# Minibinder substitutions against a Mycena kinase-like protein

The target is a kinase-like domain-containing protein from Mycena.

Target sequence: MGALQGPHQPEMVAVKMIRGQSINDSELRKFLQEVHTWSKLDNEHILPLRGITVQLGWTLSIISPWMANGSARKYVSSGSVDPGPLLRDIAEGLHYLHTREDPVYHGDLKGENVLISNGGRALLADFGFSALVDSSFSLSISEPLGGSPLWMAPEKLDGYDDSEATDVYSFAMLTLELFTRRNPFHGETSQNMIQDIKNGRRPRRPNPDSTRNRLTNDWWRLCQLCWDNDPARRWTTNEILRFRPRA

Starting minibinder: MEKFKLLSEKEAEELKEELKKDPDYEMKVFDFDDGGKIEIILDKEGKSVLLIVYLDGKPEFMLLPLEEEQ

Computed backbone of the complex, before any changes:
């Protein structure tokens, strides 16, 4: 957490630190390429970039607005919040990324990577930096292994690159995450869940009481259409936005 | 708590020209294929003291860290 002092009032900002063992010009260029990509994004459902700091040999840091409501995962945890409007916000942000002239794929979409504004709207965060986690760098605040396997499309688990279809798969897992307030596959056991996912296993439909009857047949159908094993059969964000799940 | 200052374009350009004259600072320039550019001025310890992000040839982000947490 930090403060950004402008010509008016200080703005609270989040400072996300990325630590490197030895940061050279090549590694700095990779970081700045992701900063450059993010800096061009302008949408109400994309967390804006405020700046960066660099300390070569030690840290690279990303500066963004502080979102006191925290992540979407935290925000829905009380059970008092209907995730549907947030999921529409998320789909609109994802659509913006995918329909750019130079498309951007989020690559790690999950509840912790979605922040909630003071007005209760969802903003996509932490896109484009997953490659830095796979290098000699580590995050100073938290250190997940590269990517989040329970949200990952089967083809990405096989090492294929990010795509619109991999983001849509993750959106389906995120949809279930927010309605259940649990990770995908919560309460399910497996000797090798990654292999099961590659073989077509998907989460079981949760008990209606556990989602306060909010995960309707329409929402469940949306999950199924977005997490198909065949990437070519998955919906696009355009189709997601046209679909109006009934309460 | 780290503190940052957003500079006007005039303030950033004036500071850039002043720091370029000082051998204790180093300027790095990163050009991108779409014409975008990022300029960073670093102190002797490799810490950024000025950042200028150019989109379509115009600066967008001009930060000067005011101080670090002790």
């Amino acid at each position: 957490m930090g403060a950004l002092q402008g010509p008016h009032q200080p703005e609270m900002v989040a400072v996300k630190m990325i630590r490197g063992q030895s940061i050279n010009d090549s590694e700095l260029r990779k970081f700045l390429q992701e900063v450059h990509t993010w800096s061009k994004l302008d949408n109400e459902h994309i967390l804006p970039l405020r700046g960066i700091t660099v300390q070569l040999g030690w840290t690279l840091s990303i500066i963004s607005p502080w979102m006191a409501n925290g992540s979407a995962r935290k925000y829905v945890s009380s059970g008092s919040v209907d995730p549907g409007p947030l999921l529409r916000d998320i789909a609109e942000g994802l659509h913006y990324l995918h329909t750019r002239e130079d498309p951007v794929y989020h690559g790690d979409l999950k509840g912790e990577n979605v922040l909630i504004s003071n007005g209760g709207r969802a903003l996509l965060a932490d896109f484009g930096f997953s490659a830095l986690v796979d290098s000699s760098f580590s995050l100073s605040i938290s250190e997940p292994l590269g990517g989040s396997p329970l949200w990952m499309a089967p083809e990405k688990l096989d090492g294929y690159d990010d795509s619109e279809a991999t983001d849509v798969y993750s959106f389906a897992m995120l949809t279930l995450e927010l309605f259940t307030r649990r990770n995908p596959f919560h309460g399910e056991t497996s000797q090798n869940m990654i292999q099961d996912i590659k073989n077509g296993r998907r989460p079981r439909r949760p008990n209606p009481d556990s989602t306060r009857n909010r995960l309707t047949n329409d929402w469940w159908r949306l999950c199924q259409l977005c997490w198909d094993n065949d990437p070519a059969r998955r919906w696009t964000t355009n189709e997601i936005l046209r679909f109006r799940p009934r309460a | 708590m780290e503190k940052f200052k957003l500079l006007s374009e005039k303030e950033a350009e004036e500071l850039k020209e002043e720091l370029k004259k000082d051998p204790d600072y180093e300027m790095k320039v990163f050009d991108f294929d779409d014409g975008g550019k990022i300029e960073i001025i670093l102190d002797k310890e490799g810490k950024s003291v000025l950042l200028i992000v150019y989109l379509d040839g115009k600066p967008e982000f001009m930060l000067l860290p005011l101080e670090e947490e002790q």

All structures and effects described here are computed predictions, and none has been confirmed by experiment.

## 1. What do F32Y and I40T do to the starting design?

Predicted binding is reduced. Binder Phe32 originally rests against target Leu32, Gln33 and His36, while binder Ile40 also meets that leucine. The variant cannot be placed reliably, so its contacts are unknown. Adding hydroxyl groups around a hydrophobic residue may be costly, but neither substitution can be blamed alone.

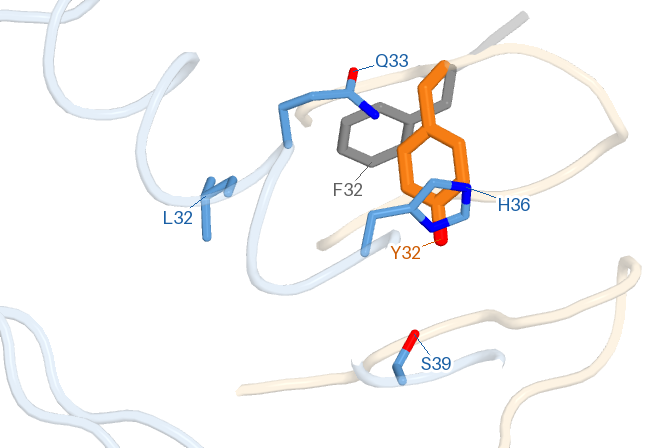
F32Y, overlaid on the earlier design's pose, near target Leu32, Gln33 and His36, with the old side chain gray, the new one orange and target residues blue. Throughout, dashed lines are the polar contacts of just the one model drawn; the text counts only contacts that most of the models share.

## 2. How do V53I and L55D fare together?

They are expected to help, and the variant becomes the current lead. On the binder's fourth strand, Val53 only grazes target Ser39, whereas the longer isoleucine also brushes Val35 and Leu49. Binder Asp55 trades leucine's packing on target Ser39 and Lys40 for a light touch. A polar side chain may suit that polar pair better, though either substitution could account for the gain.

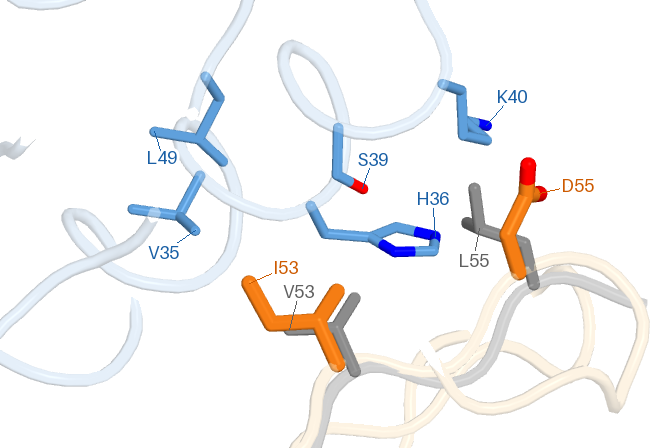
V53I and L55D beside target Val35, Ser39, Lys40 and Leu49.

## 3. What is the effect of K28W?

The predicted effect is negative. Binder Lys28, on the second strand, skims target Leu56 in the current lead and forms a salt bridge with target Asp25 in the starting design. Tryptophan removes the charge and adds bulk, but with no dependable model of the bound variant, the cause stays open.

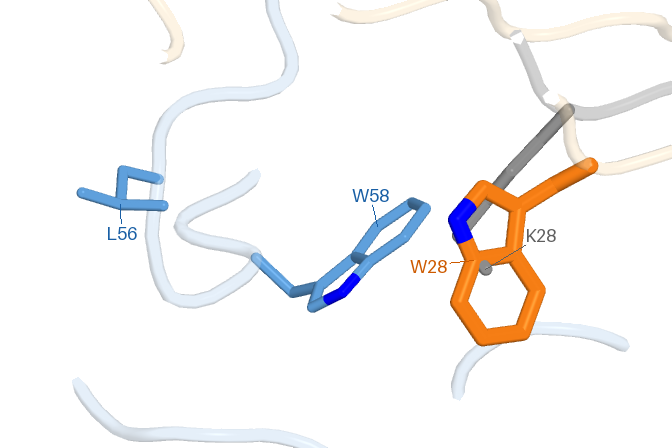
K28W with target Leu56 and Trp58.

## 4. Does lengthening a loop side chain with D34E matter?

Predicted binding is essentially unchanged, so binder Asp34 stays. The aspartate packs against and hydrogen-bonds to target His36, and pairs with Lys40. Glutamate keeps that salt bridge but leaves the histidine and approaches the like charge of target Asp102. New packing by binder Phe30 and Ile53 may offset these costs.

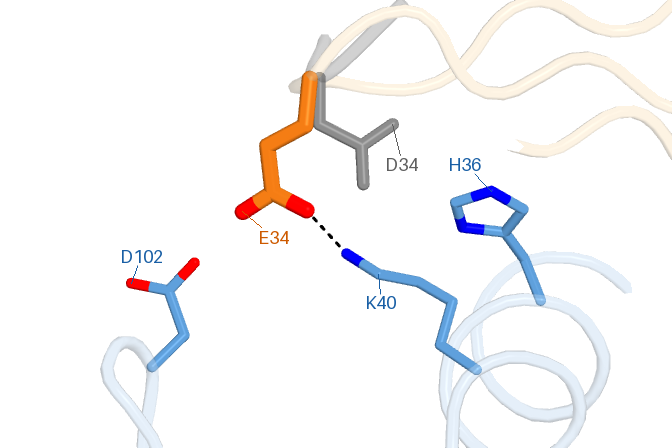
D34E among target His36, Lys40 and Asp102.

## 5. What happens with F61I on the fifth strand?

Predicted binding is improved, and the substitution is carried forward. Binder Phe61 has no consistent partner in the current lead, whereas isoleucine settles against target Leu49 and Arg50. Binder Leu51 also picks up target Gly51. The compact branched side chain probably fits this stretch better than a ring.

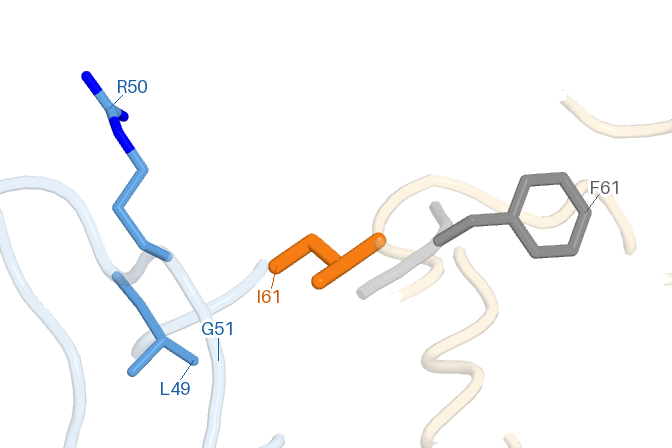
F61I next to target Leu49, Arg50 and Gly51.

## 6. What comes of two tryptophans, F4W and K5W?

The pair is expected to hurt. On the binder's first strand, Phe4 makes backbone hydrogen bonds with target Ala3 and Gln5 and nestles among Val13, Val15, Thr53 and Ile63. Trp4 keeps all of these. Binder Trp5 retains lysine's contact with target Gln5 and adds Gly6, so the contacts do not explain the decline.

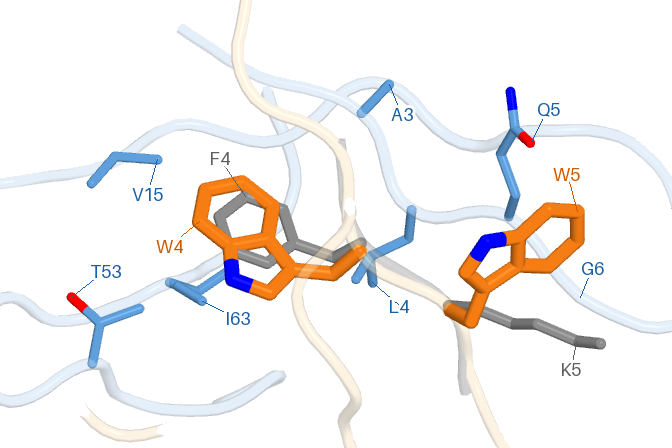
F4W and K5W with target Gln5, Gly6, Val15, Thr53 and Ile63.

## 7. How does the design respond to F4T?

Predicted binding is sharply reduced. Binder Thr4 preserves the backbone hydrogen bonds but packs only against target Leu4, giving up Val13, Val15, Thr53 and Ile63. Binder Leu51 and Ile61 lose some packing too. Threonine appears too short and polar for this largely hydrophobic patch.

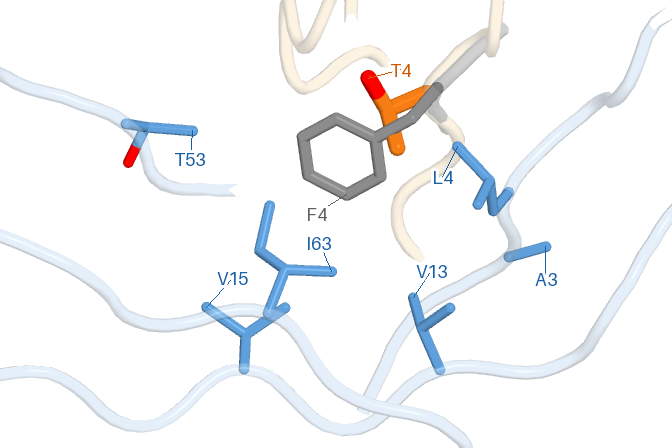
F4T with target Leu4, Val13, Val15, Thr53 and Ile63.

## 8. What does L51S do on the fourth strand?

Its predicted effect is positive, and Ser51 joins the current lead. Binder Leu51 lies against target Gly51 and Ile52, while serine instead hydrogen-bonds to the Ile52 backbone. Binder Leu63 now packs against that isoleucine, although binder Ile61 loses target Arg50. The small hydroxyl side chain plausibly satisfies a backbone group while leaving room for a neighbor to supply the packing.

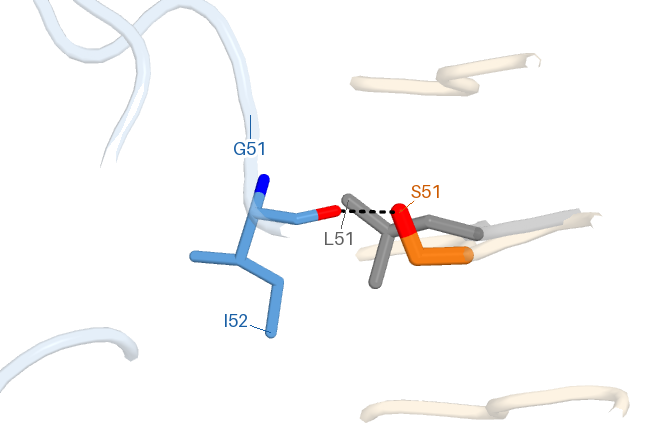
L51S beside target Gly51 and Ile52.

## 9. What follows from combining I38N and S48V?

Together they are expected to hurt considerably. Binder Ile38 normally covers Leu32, Val35 and His36 on the target helix, and binder Ser48 hydrogen-bonds to the backbone of target Val54 through both backbone and side chain. No trustworthy bound arrangement emerges for the variant. Asparagine brings polarity to a greasy surface and valine removes a bonding hydroxyl, so either could be responsible.

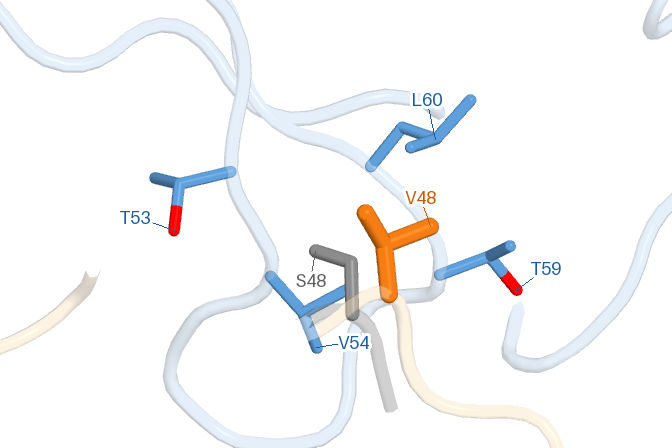
S48V near target Thr53, Val54, Thr59 and Leu60.

## 10. How do K5I and I38L compare with the current lead?

The predicted effect is strongly negative. Binder Lys5 packs against target Gln5, while isoleucine only brushes Leu4 and Gln5. On the binder's third strand, Leu38 keeps target Leu32 but exchanges Val35 and His36 for Ile52. Binder Lys28 loses its salt bridge to target Asp25, and binder Asp34 its packing on His36. New contacts with target Trp58 and Val54 apparently fail to compensate.

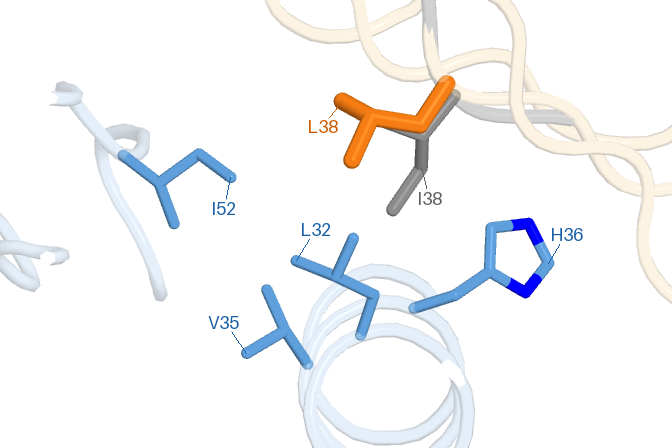
I38L among target Leu32, Val35, His36 and Ile52.

## 11. What if I38L comes with Y54V instead?

Predicted binding is reduced. Binder Leu38 again leaves target Val35 and His36 for Ile52, and the same Lys28 and Asp34 contacts disappear. Binder Val54 forms a backbone hydrogen bond to target His36, which tyrosine hardly reaches. The repeated pattern suggests that isoleucine's branching suits the helix better, although I38L is never tested alone.

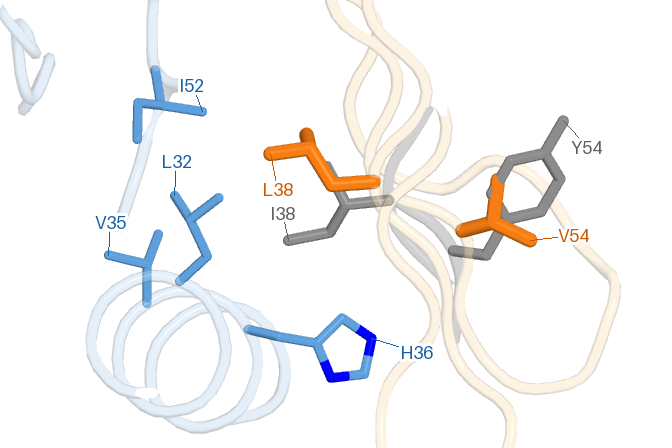
I38L and Y54V with target Leu32, Val35, His36 and Ile52.

## 12. What does the charge reversal E60K change?

The predicted effect is roughly neutral, and Glu60 is retained. This fifth-strand binder residue has no lasting target contact, whereas lysine hydrogen-bonds to the backbone of target Ser39. Losses elsewhere may cancel that gain, including the salt bridge to target Asp25 and a hydrogen bond to target Gln55.

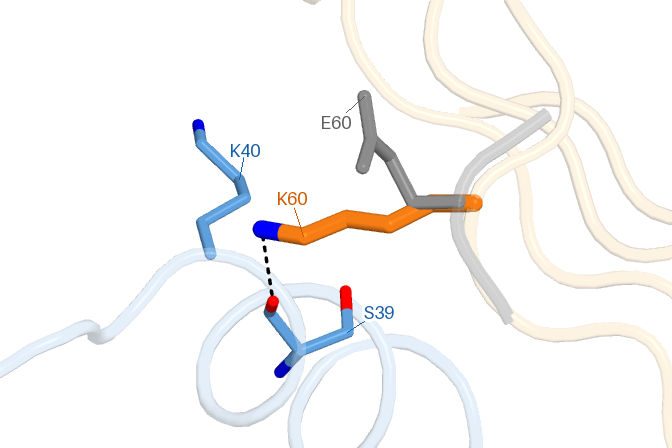
E60K near target Ser39 and Lys40.

## 13. How does F4V fare on the first strand?

This substitution is expected to hurt. Binder Val4 holds the backbone bonds to target Ala3 and Gln5 but, like threonine, packs only against Leu4. Hydrophobic character alone seems insufficient without the reach to meet target Val13, Val15, Thr53 and Ile63.

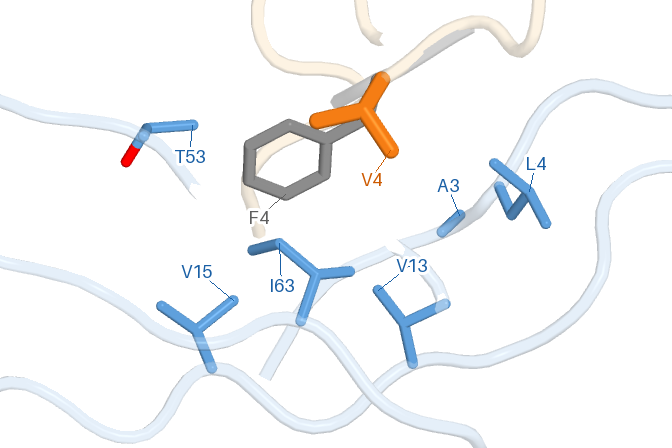
F4V with target Leu4, Val13, Val15, Thr53 and Ile63.

## 14. What results from L6A with D55N?

Predicted binding is improved, and both enter the current lead. Binder Asp55 only skims target Lys40, while asparagine hydrogen-bonds to both the side chain and backbone of target Ser39. Binder Ala6 keeps leucine's contacts with target Leu4 and Gln5 but releases Arg50, which binder Ile61 regains. The amide's new bonds are a plausible cause, though the two substitutions are not separated.

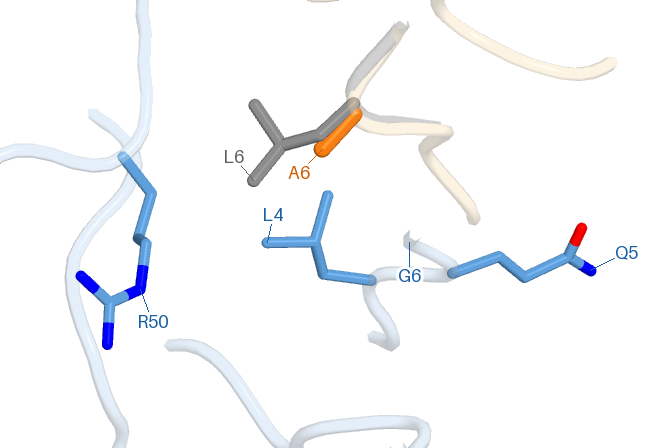
L6A beside target Leu4, Gln5, Gly6 and Arg50.

## 15. What is the effect of K5H plus S51W?

Predicted binding is greatly reduced. Binder His5 makes only glancing contact with target Leu4 and Gln5, loosening lysine's hold on the latter. Binder Trp51 still hydrogen-bonds to the backbone of target Ile52 and adds packing there, but binder Leu63 loses that isoleucine and binder Ile61 loses target Arg50. The large ring may crowd out the fifth strand, and K5H may contribute as well.

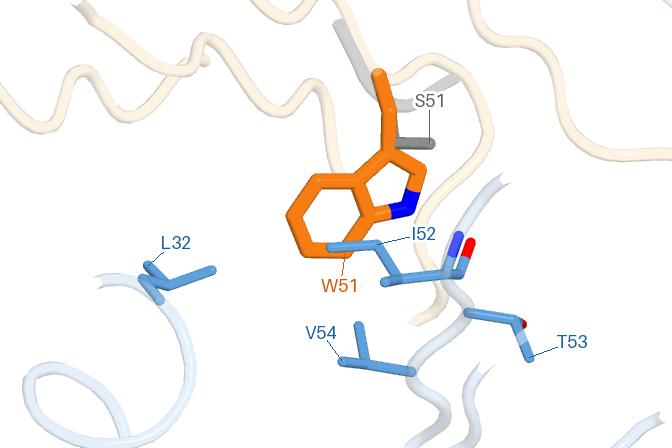
S51W near target Leu32, Ile52, Thr53 and Val54.

## 16. How does F4V behave with binder Ala6 and Asn55 in place?

The predicted effect is again negative. Valine keeps the backbone pairing but swaps phenylalanine's hydrophobic patch for target Leu4, and binder Leu63 also loses target Ile52. The preference for phenylalanine thus holds in both backgrounds.

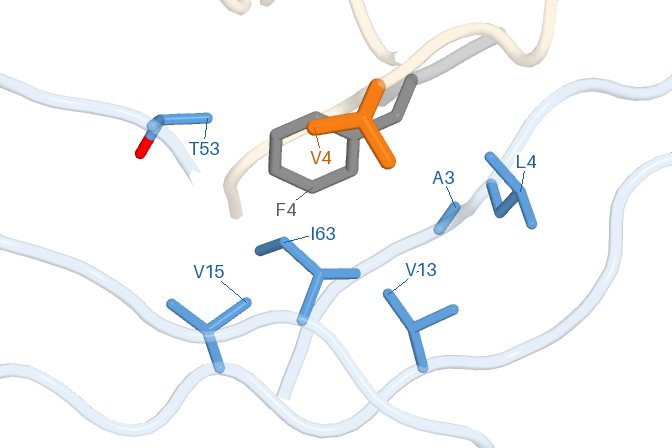
F4V shown with target Ala3, Leu4, Val13, Val15, Thr53 and Ile63.

## 17. What do F30S and F32L do on the second strand?

They are expected to hurt. Binder Phe30 spans target Leu28, Arg29 and Leu32, while serine scarcely reaches the last of these. Leucine at binder position 32 keeps phenylalanine's partners, target Leu32, Gln33 and His36. Binder Asp33 gains a salt bridge to target Arg29 as the one to Asp25 breaks. Lost helix coverage at position 30 looks the likelier cause, but it is not isolated.

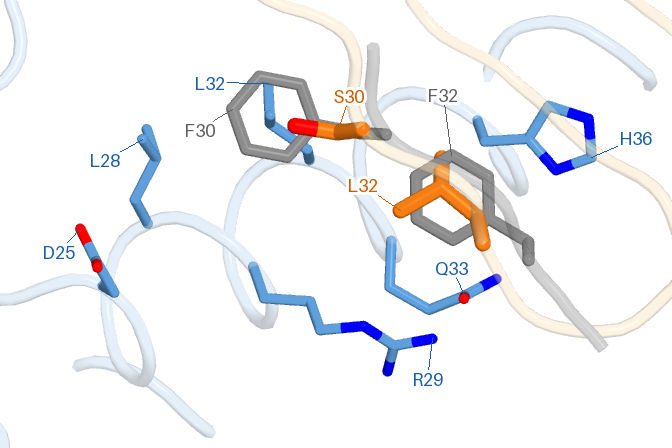
F30S and F32L along target Leu28, Arg29, Leu32, Gln33 and His36.

## 18. What difference does D31E make?

Predicted binding is about unchanged, and Asp31 stays. Both aspartate and glutamate at this binder position hydrogen-bond to target Arg29 through their backbone, which probably explains why side-chain length matters little.

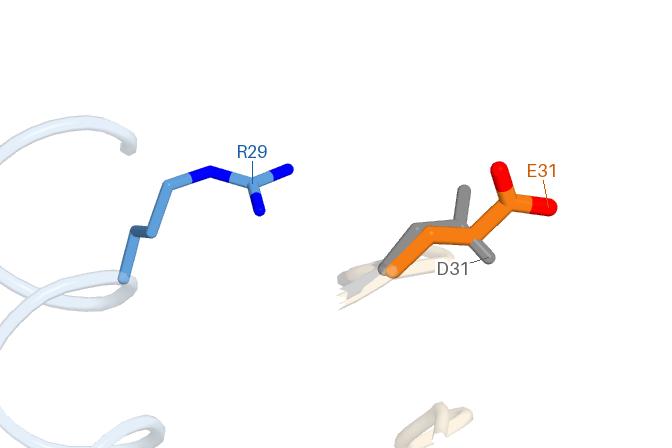
D31E beside target Arg29.

## Which design ranks highest?

The variant from trial 14 is the best overall, with predicted binding greatly improved over the start and a confidently modelled interface. It carries L6A, L51S, V53I, L55N (by way of aspartate) and F61I.

Final sequence: MEKFKALSEKEAEELKEELKKDPDYEMKVFDFDDGGKIEIILDKEGKSVLSIIYNDGKPEIMLLPLEEEQ

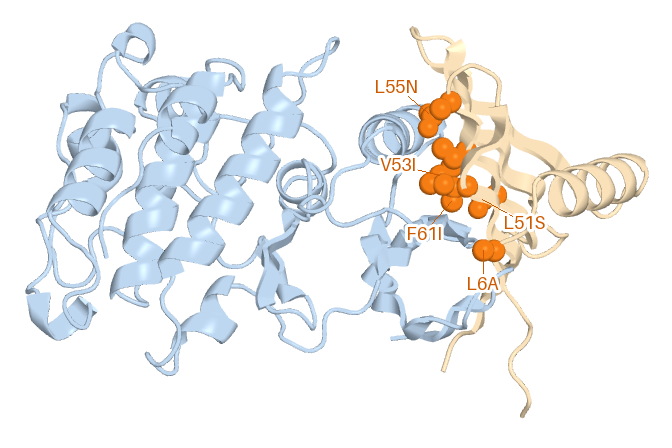
The whole final complex, with the target pale blue, the binder pale orange and side chains that differ from the start as orange spheres.

## What does this target want from a binder?

The predictions favor a first strand that pairs with the backbone of target Ala3 and Gln5 and sets binder Phe4 against target Val13, Val15, Thr53 and Ile63. They also favor hydrophobic cover for the target helix around Leu32, supplied by binder Phe30, Phe32 and Ile38. Flanking that cover, binder Lys28 and an acid at position 34 pair with target Asp25 and Lys40.

Elsewhere, compact polar side chains are preferred: binder Ser48 and Ser51 bond to the backbones of target Val54 and Ile52, and binder Asn55 to target Ser39. Aliphatic binder Ile61 and Leu63 add packing along target Leu49 to Ile52.

The clearest thing to avoid is a small residue at binder position 4, and tryptophan at 28 is also disfavored. Paired substitutions argue, less conclusively, against tryptophan at 4 or 51, serine at 30, and replacing Lys5 or Ile38. Extra contacts alone do not ensure better predicted binding, especially when a neighboring residue loses its own.